Biochemist: The target is D,D-heptose 1,7-bisphosphate phosphatase from an unclassified Planctomycetota bacterium: MIDPRADGRLAHLPSHLKLALLDRDGTILDETGYLVDPKRVVLLPGAARAVARLNAAGVPVAVVTNQSAIARGMLDEAGLERIHSRLADELAHEEAHVDLWLFAPYHPDHCEPDPKEAERRKPGAGMLREALEHFGVAAGDAVTIGDSDRDLVAGERAGVASLLVLTGKGASELERAQARLGHDPACARDLAEAVELALAAGR

The starting binder is a nanobody, numbered sequentially along its chain: QVQLQESGGGLVQAGGSLRLSCAASGNISRNDLMGWYRQAPGKEREFVAGIVRDFTLYADSVKGRFTISRDNAKNTVYLQMNSLKPEDTAVYYCAAILSLSDKDYWGQGTQVTVSS

In silico complex, binder last:
Amino acid sequence: MIDPRADGRLAHLPSHLKLALLDRDGTILDETGYLVDPKRVVLLPGAARAVARLNAAGVPVAVVTNQSAIARGMLDEAGLERIHSRLADELAHEEAHVDLWLFAPYHPDHCEPDPKEAERRKPGAGMLREALEHFGVAAGDAVTIGDSDRDLVAGERAGVASLLVLTGKGASELERAQARLGHDPACARDLAEAVELALAAGR
Amino acid sequence: QVQLQESGGGLVQAGGSLRLSCAASGNISRNDLMGWYRQAPGKEREFVAGIVRDFTLYADSVKGRFTISRDNAKNTVYLQMNSLKPEDTAVYYCAAILSLSDKDYWGQGTQVTVSS
Repeated sequence: MIDPRADGRLAHLPSHLKLALLDRDGTILDETGYLVDPKRVVLLPGAARAVARLNAAGVPVAVVTNQSAIARGMLDEAGLERIHSRLADELAHEEAHVDLWLFAPYHPDHCEPDPKEAERRKPGAGMLREALEHFGVAAGDAVTIGDSDRDLVAGERAGVASLLVLTGKGASELERAQARLGHDPACARDLAEAVELALAAGR
Repeated sequence: QVQLQESGGGLVQAGGSLRLSCAASGNISRNDLMGWYRQAPGKEREFVAGIVRDFTLYADSVKGRFTISRDNAKNTVYLQMNSLKPEDTAVYYCAAILSLSDKDYWGQGTQVTVSS
């Protein structure tokens, strides 16, 4: 495979990927709005295989997800734990696993102001920085992958290379992402393509 | 910009039924959540029911008694409230939560009072 960093729009990908920071909804899971029922966990096509590919390459995988359904009273943390347990089971069926699960339950319209929680919620970089610290990985050695401009801005703020997937909200988010970033985002059709690009970098 | 208008509140005896309606104006798609919250005197506002695409969500306290539905042609969401209890007494607020902006819009509220 040709090194994707030779393509100028992908030049920021790490040459030796050491951590993948994955959005959940619209990236790993089919986007359904506000997921509150574990029985409605549905993987996007190829998502489990993409995670397995990262596992096989020895790259730690963290899920970093905004979960404002909690602030909105639609879901509690125990409910989220059940959803993530079901998601972990679905991934394990394909011999894939996630090494760290991070979520941001805060929403400014439903919570008392809290600057730390506001920074945790994407496009804030708090969850990304927590994952980097947990694994002892420099920001330049990680990639974040998601379907929303919030994922890309969080990456930029953390100094982490980002890829926009066109699953979920990604196709409709592209113009908004360009406007917020001030440049064209690096894109992939889905998580599987994003992972192959990130793993091929520097080869 | 989204505007929401509730109707259908009122006084009802315990065990009775009431149907709330919420008409929306503005750009709302089937991927946006529409739903209901309620606030009883002295309590915090709580989620009651929501609908997004083909999925419905209910607070545990109302499951089996309340049904949310949507008429896309009228851009209107309904809350059918059956087997009402005095504990259901509250101001009921319609909400729309836009998926792309993650912003909430609220109606003015309609009073539901359930007498014993």

Where do they meet?

Structural biologist: At the target's helical Arg72 and loops carrying Tyr34, Arg40, Met74, His107, His110 and Arg121. No affinity measurements underlie this discussion; structures and outcomes alike are predictions. Each design modifies the incumbent, the best binder so far.

Biochemist: Take valine in place of Arg53, a CDR2 residue hydrogen-bonded to the backbone of target Glu31. Does binding rise?

Structural biologist: No, predicted binding falls sharply. Val53 makes no lasting contact, probably because it is short and has no side-chain hydrogen-bond donor.

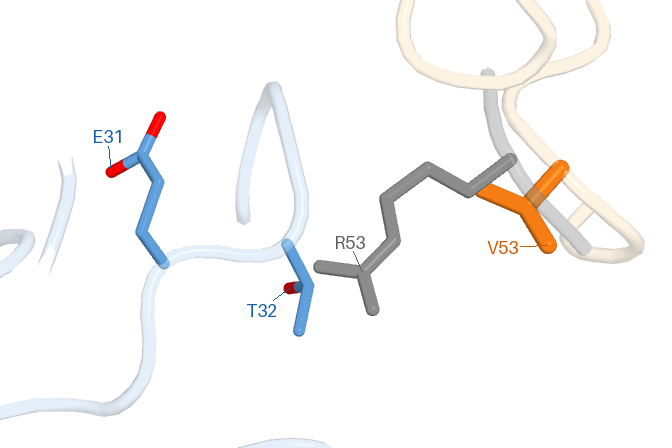
Valine in place of Arg53 near target Glu31 and Thr32, with the old side chain gray, the new orange and target residues blue. The close-ups each come from a single predicted structure, whose polar contacts are dashed; the discussion ignores those that don't recur across predictions.

Biochemist: With phenylalanine in place of Ile97, which rests on target Tyr34 and Arg72 from CDR3, would the nanobody lose grip?

Structural biologist: No, its predicted grip tightens, making this the incumbent. Phe97 lies against target Arg72, Met74 and His110; a broad ring plausibly fills that space better.

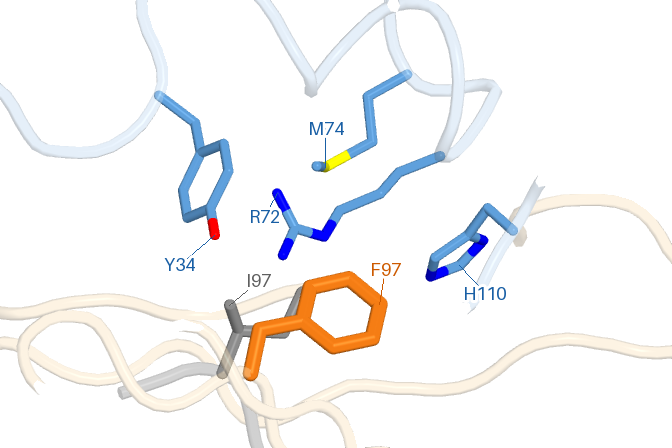
Phenylalanine in place of Ile97, with target Tyr34, Arg72, Met74 and His110.

Biochemist: Next come proline in place of Leu33, lysine in place of Phe97, tryptophan in place of Asp102 and tyrosine in place of Asp104. CDR1's Leu33 touches target Tyr34 and Met74. Both CDR3 aspartates pair with target Arg72, Asp102 also with Arg121. The consequence?

Structural biologist: Decline, predicted to be steep, with no reliable pose. Removing both acids and adding lysine beside an arginine looks unfavorable, though no substitution is isolated.

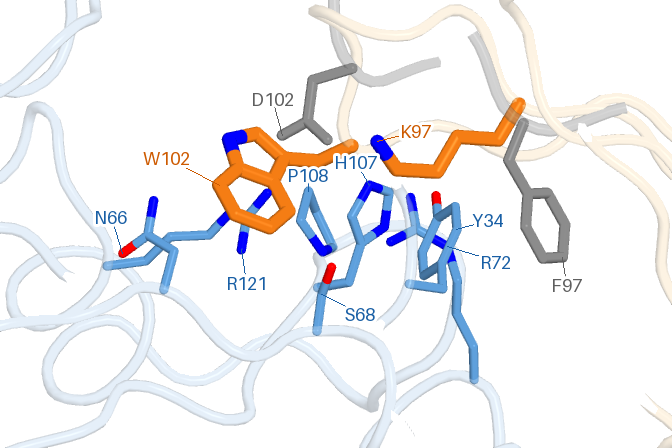
Tryptophan in place of Asp102 and lysine in place of Phe97, overlaid on the earlier pose near target Arg72, His107 and Arg121.

Biochemist: Does glutamine in place of Phe97, the ring against target Arg72, Met74 and His110, make a stronger binder?

Structural biologist: No, a far weaker one in the prediction, without a dependable placement. A polar amide may be poorly satisfied where the ring sat.

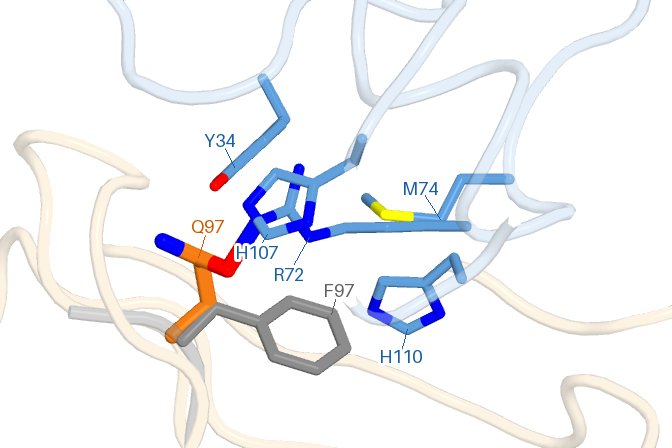
Glutamine in place of Phe97, with target Arg72, Met74 and His110.

Biochemist: Besides pairing with target Arg72, binder Asp104 hydrogen-bonds to His110 and, through backbone, Asp109. Does binding rise with proline in place of Asp104?

Structural biologist: No, computed binding drops heavily. Pro104 only grazes Arg72, the nanobody shifts, and its Phe97 and Trp106 leave target His110. Proline lacks both charge and a backbone NH, so either loss could matter.

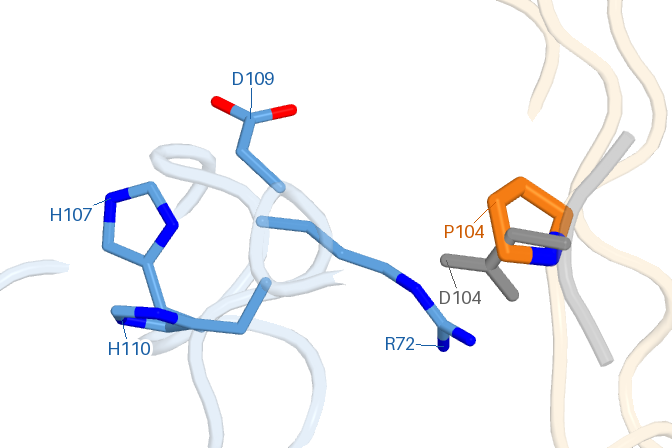
Proline in place of Asp104, with target Arg72, Asp109 and His110.

Biochemist: Consider isoleucine in place of Leu33, phenylalanine in place of Leu57, leucine in place of Phe97 and asparagine in place of Asp102. CDR2's Leu57 rests on target Val36; the others cover the Tyr34, Met74 and Arg72 area. Would the grip loosen?

Structural biologist: Yes, greatly, by prediction, and no trustworthy pose emerges. Losing Asp102's charge and Phe97's ring are suspects, inseparable from the other substitutions.

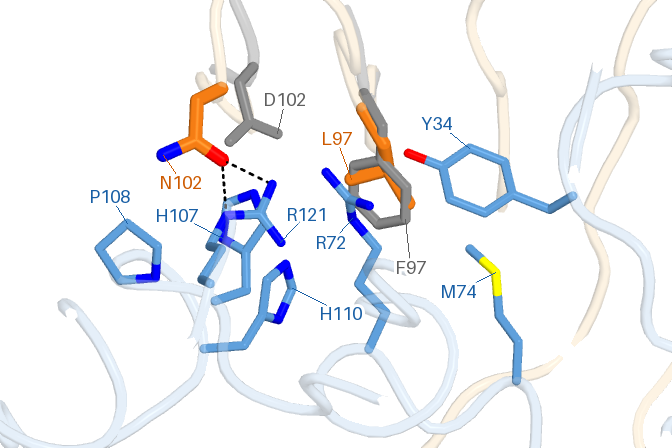
Asparagine in place of Asp102 and leucine in place of Phe97, with target Arg72, Met74 and Arg121.

Biochemist: Now phenylalanine in place of Leu33, tyrosine in place of Val52, glutamate in place of Leu57 and asparagine in place of Asp102. CDR2's Val52 skims target Thr32 and Tyr34; the others keep the contacts described. One word?

Structural biologist: Decline, and a large predicted one. Phe33 retains target Tyr34 and Met74, Tyr52 meets Thr32 and Gly33, and Glu57 pairs with Arg40. Asn102 hydrogen-bonds to target His107 and Arg121 but forms no salt bridges, perhaps the costliest change.

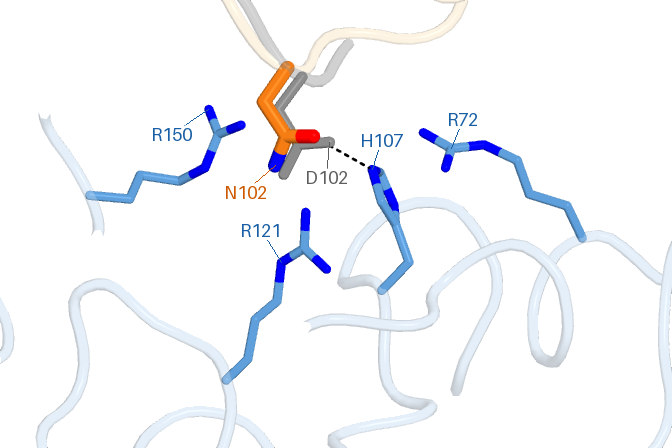
Asparagine in place of Asp102, with target Arg72, His107 and Arg121.

Biochemist: Try aspartate in place of Leu33, tyrosine in place of Thr56, threonine in place of Leu100 and asparagine in place of Asp104. Thr56 brushes target Arg40, and Leu100 in CDR3 has a backbone hydrogen bond with Arg176. Is this a stronger binder?

Structural biologist: No, it is predicted to be much weaker, its position unresolved. Putting charge against target Tyr34 and Met74 could hurt, as could neutralizing a partner of Arg72.

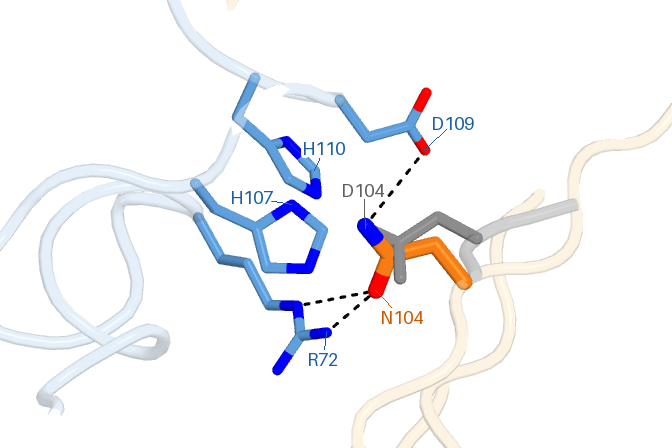
Asparagine in place of Asp104, with target Arg72, Asp109 and His110.

Biochemist: Does binding rise with aspartate in place of Arg53, the donor to target Glu31's backbone?

Structural biologist: No, modelled binding falls a long way, although Asp53 forms a salt bridge with target Arg40. The Glu31 bond disappears, and binder Phe97 leaves target Met74. As with valine, arginine's reach and donors seem to be missed.

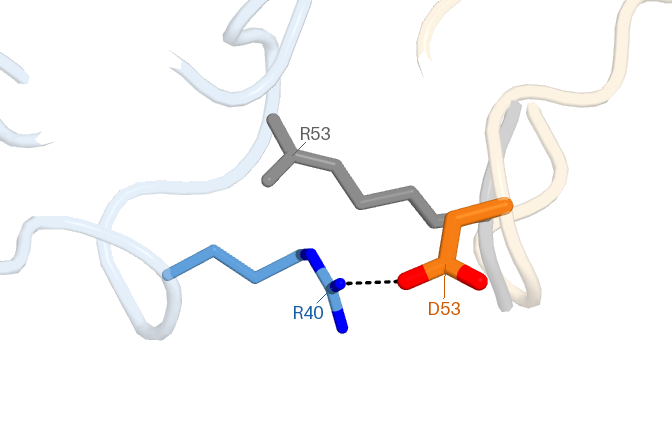
Aspartate in place of Arg53 near target Arg40, with the old binder overlaid on the new pose.

Biochemist: Take serine in place of Val52, aspartate in place of Phe55, phenylalanine in place of Leu57 and phenylalanine in place of Leu100. CDR2's Phe55 leans on target Thr32; the others lie by Tyr34, Val36 and Arg176. Would it lose grip?

Structural biologist: Yes, its predicted grip loosens. Ser52 hardly engages, while Asp55 pairs with target Arg40, Phe57 covers Val36 and Met74, and Phe100 meets Lys169, Glu173 and Arg176. Those gains may not offset binder Phe97 losing Met74 and Asp102 losing a hydrogen bond to His107.

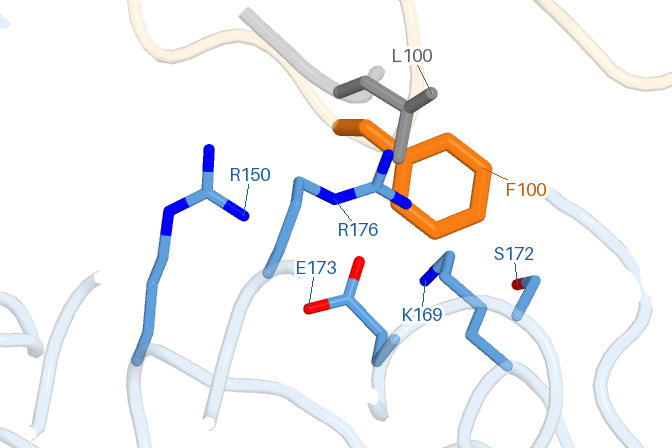
Phenylalanine in place of Leu100, with target Lys169, Glu173 and Arg176.

Biochemist: What follows from alanine in place of Ser99, a CDR3 residue hydrogen-bonded to target Lys169?

Structural biologist: None: predicted binding is about level, and the incumbent stays. Ala99 makes a backbone hydrogen bond with target Arg150 instead, so the hydroxyl seems dispensable.

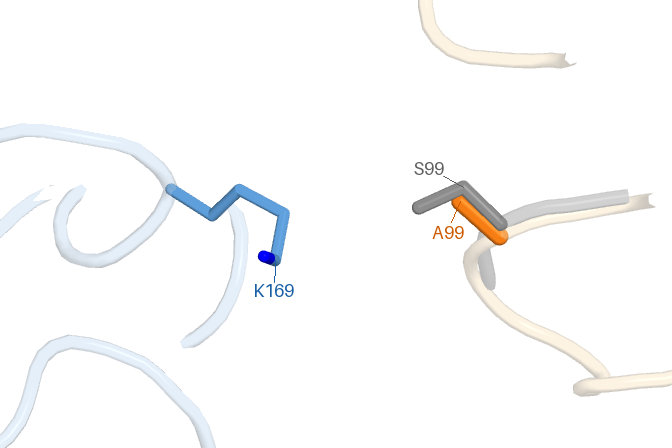
Alanine in place of Ser99, with target Lys169.

Biochemist: What about isoleucine in place of Asn31, alanine in place of Phe97 and glutamate in place of Lys103? Asn31 has no stable partner, Phe97 sits against target Arg72, Met74 and His110, and Lys103 grazes Asp109. Stronger?

Structural biologist: No, it is predicted to bind about as well, leaving the incumbent standing. Ala97 touches target Tyr34, while Ile31 and Glu103 hold no contacts. Binder framework residues Arg45 and Phe47 gain target Asp109 and Gly73, possibly compensating for the ring.

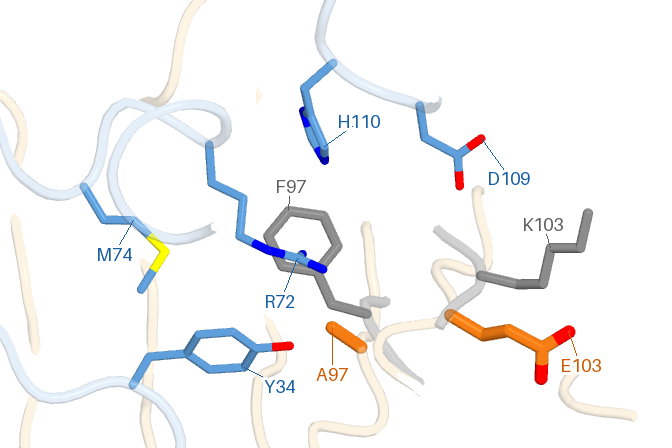
Alanine in place of Phe97 and glutamate in place of Lys103, with target Tyr34, Arg72 and Asp109.

Biochemist: Next are asparagine in place of Arg53, serine in place of Leu57, tryptophan in place of Asp102 and arginine in place of Asp104. The originals engage target Glu31, Val36, Arg72 and Arg121. Does binding rise?

Structural biologist: No, predicted binding plunges, and the pose is uncertain. Arg104 would plausibly repel target Arg72, but several contacts are disturbed together.

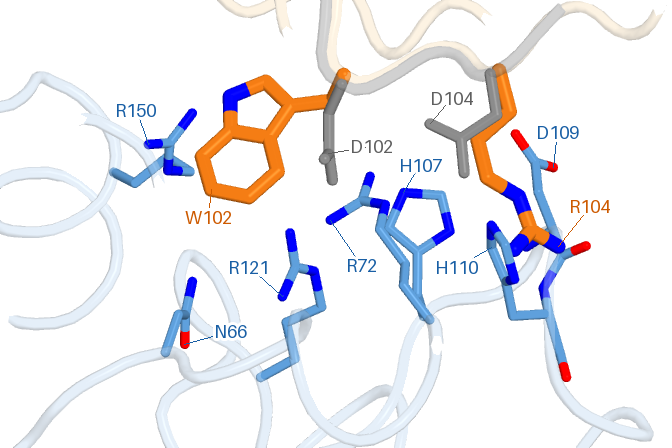
Tryptophan in place of Asp102 and arginine in place of Asp104, overlaid on the earlier pose near target Arg72 and Arg121.

Biochemist: Consider isoleucine in place of Asn31, phenylalanine in place of Leu33, leucine in place of Phe55 and valine in place of Leu100. Asn31 is free; the others meet target Tyr34 and Met74, Thr32, and Arg176, respectively. Would the grip loosen?

Structural biologist: No, the computed grip tightens, and all four pass into the new incumbent. Ile31 stays free, Phe33 keeps target Tyr34 and Met74, Leu55 skims Val36, Asp37 and Arg40, and Val100 rests on Lys169. Binder Asp32 gains target Gly33 and Tyr34. The loops may seat better, but no single substitution earns the credit.

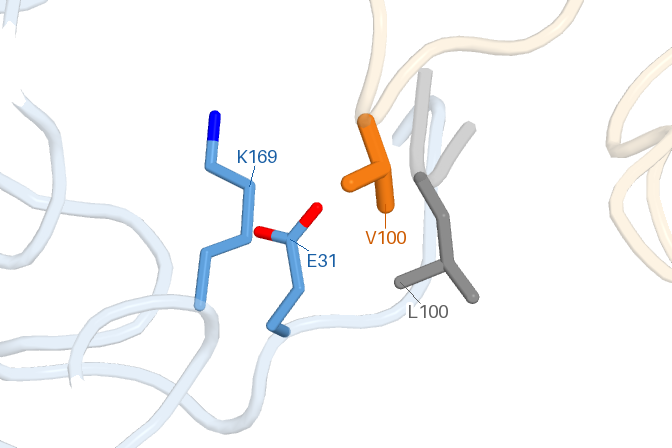
Valine in place of Leu100 with target Glu31 and Lys169, the old binder overlaid on the new pose.

Biochemist: Phe97 now touches target Tyr34, Arg72, Met74 and His110. A verdict on alanine in place of Phe97, alone?

Structural biologist: Decline, a severe one in the prediction. Ala97 keeps only Tyr34, and binder Ser99 loses target Gly33 and Tyr34. The ring evidently matters here. Alanine was tolerated earlier among different residues, so its cost appears to depend on context.

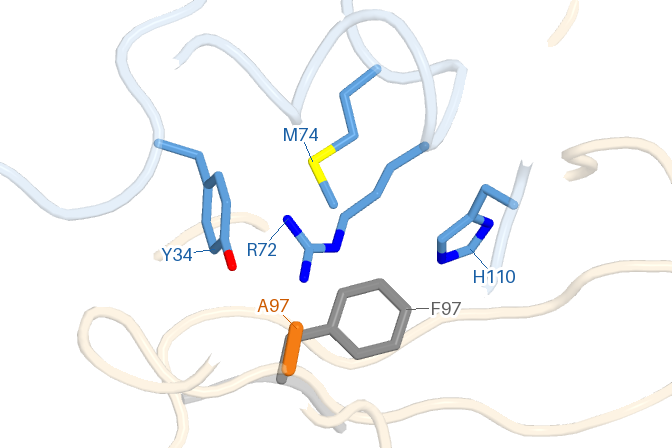
Alanine in place of Phe97, with target Tyr34, Arg72, Met74 and His110.

Biochemist: Try threonine in place of Leu55, glutamate in place of Leu57 and tyrosine in place of Phe97. Leu55 makes only glancing contacts, while Leu57 covers target Val36 and Met74. A stronger binder?

Structural biologist: No, far weaker as modelled. Thr55 brushes target Arg40, and Glu57 stays on Val36 and Met74, where charge probably fits poorly. Tyr97 keeps target Arg72 and hydrogen-bonds to Arg150, but gives up Tyr34, Met74 and His110. Any of these could contribute.

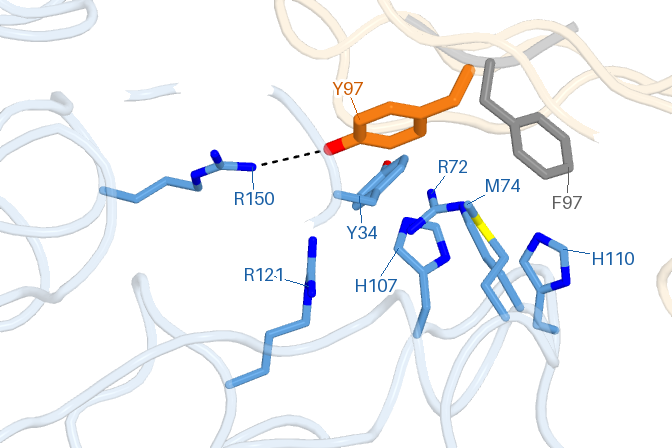
Tyrosine in place of Phe97, with target Arg72, His110 and Arg150.

Biochemist: Now serine in place of Arg53, valine in place of Leu57, tryptophan in place of Phe97 and tryptophan in place of Asp102. Arg53 currently rests on target Thr32, and Asp102 still bridges Arg72 and Arg121. Does binding rise?

Structural biologist: No, predicted binding falls steeply, with no credible pose. Two tryptophans may crowd the space around Arg72 while removing an acid, though the other substitutions could share the blame.

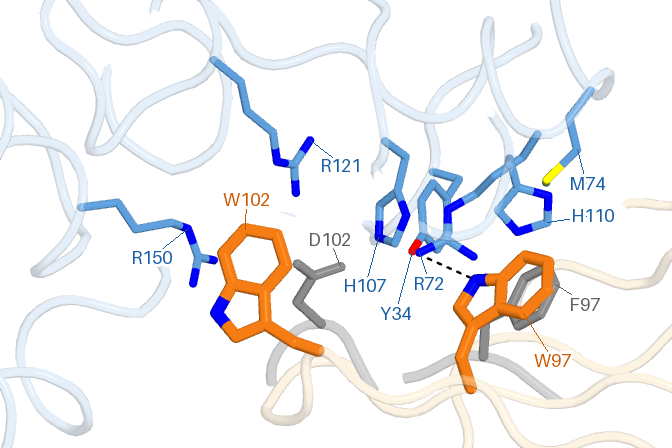
Tryptophan in place of both Phe97 and Asp102, overlaid on the earlier pose near target Arg72 and Arg121.

Biochemist: Take methionine in place of Phe33, alanine in place of Ser99 and glutamate in place of Lys103. Phe33 touches target Tyr34 and Met74, Ser99 touches Gly33 and Tyr34, and Lys103 is unengaged. Would it lose grip?

Structural biologist: No, its predicted grip tightens, and it becomes the incumbent. Met33 and Ala99 preserve those contacts, and Glu103 stays free. Binder Arg53 gains a salt bridge with target Glu31, and Phe47 regains Met74. Flexible methionine may let neighbors settle, but the contacts don't single out a cause.

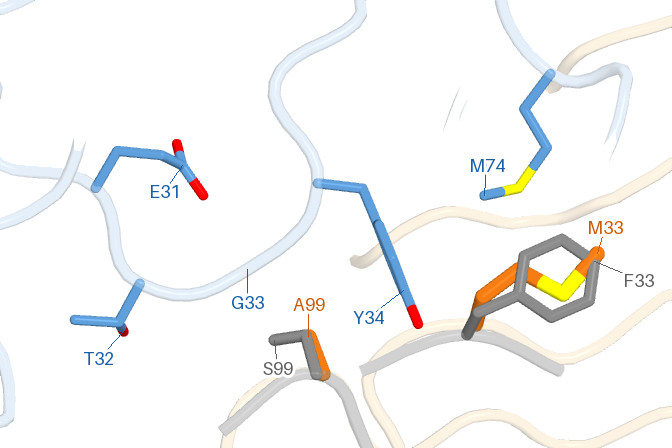
Alanine in place of Ser99 and methionine in place of Phe33, with target Gly33, Tyr34 and Met74.

Biochemist: Which design is best overall?

Structural biologist: That one, predicted to bind far better than the start, with a confidently modelled interface. It carries Ile31, Met33, Leu55, Phe97, Ala99, Val100 and Glu103: QVQLQESGGGLVQAGGSLRLSCAASGNISRIDMMGWYRQAPGKEREFVAGIVRDLTLYADSVKGRFTISRDNAKNTVYLQMNSLKPEDTAVYYCAAFLAVSDEDYWGQGTQVTVSS

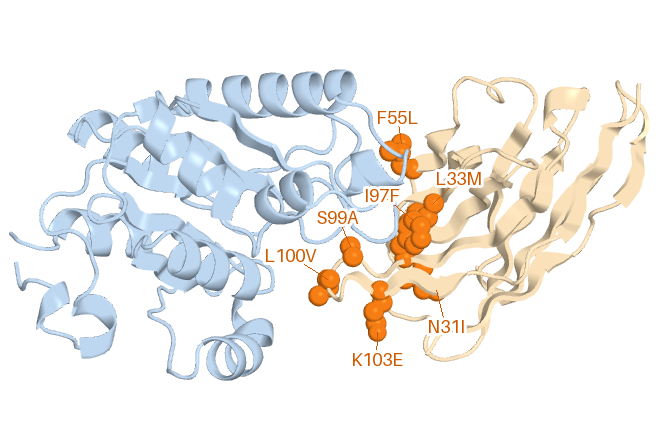
The final complex, target pale blue and binder pale orange, with side chains that differ from the start as orange spheres.

Biochemist: So what does this target want?

Structural biologist: The predictions favor acids at binder positions 102 and 104, both pairing with target Arg72, with Asp102 also engaging Arg121 and His107, and Asp104 engaging His110. Beside them they favor phenylalanine at 97, against target Tyr34, Arg72 and His110. Nonpolar side chains at 33 and 57 cover target Tyr34, Met74 and Val36, and arginine at 53 reaches Glu31. The binder's framework helps, with Tyr37 on target Arg72, Phe47 on Met74 and Trp106 on His110.

Binder positions 31, 55, 99, 100 and 103 appear more forgiving. The predictions argue against replacing either acid, although Asp102 only ever changes alongside other residues, and against polar side chains at 97 or shorter ones at 53. They also discourage trading existing contacts for a salt bridge to target Arg40: the designs that add one at 53, 55 or 57 all fare worse.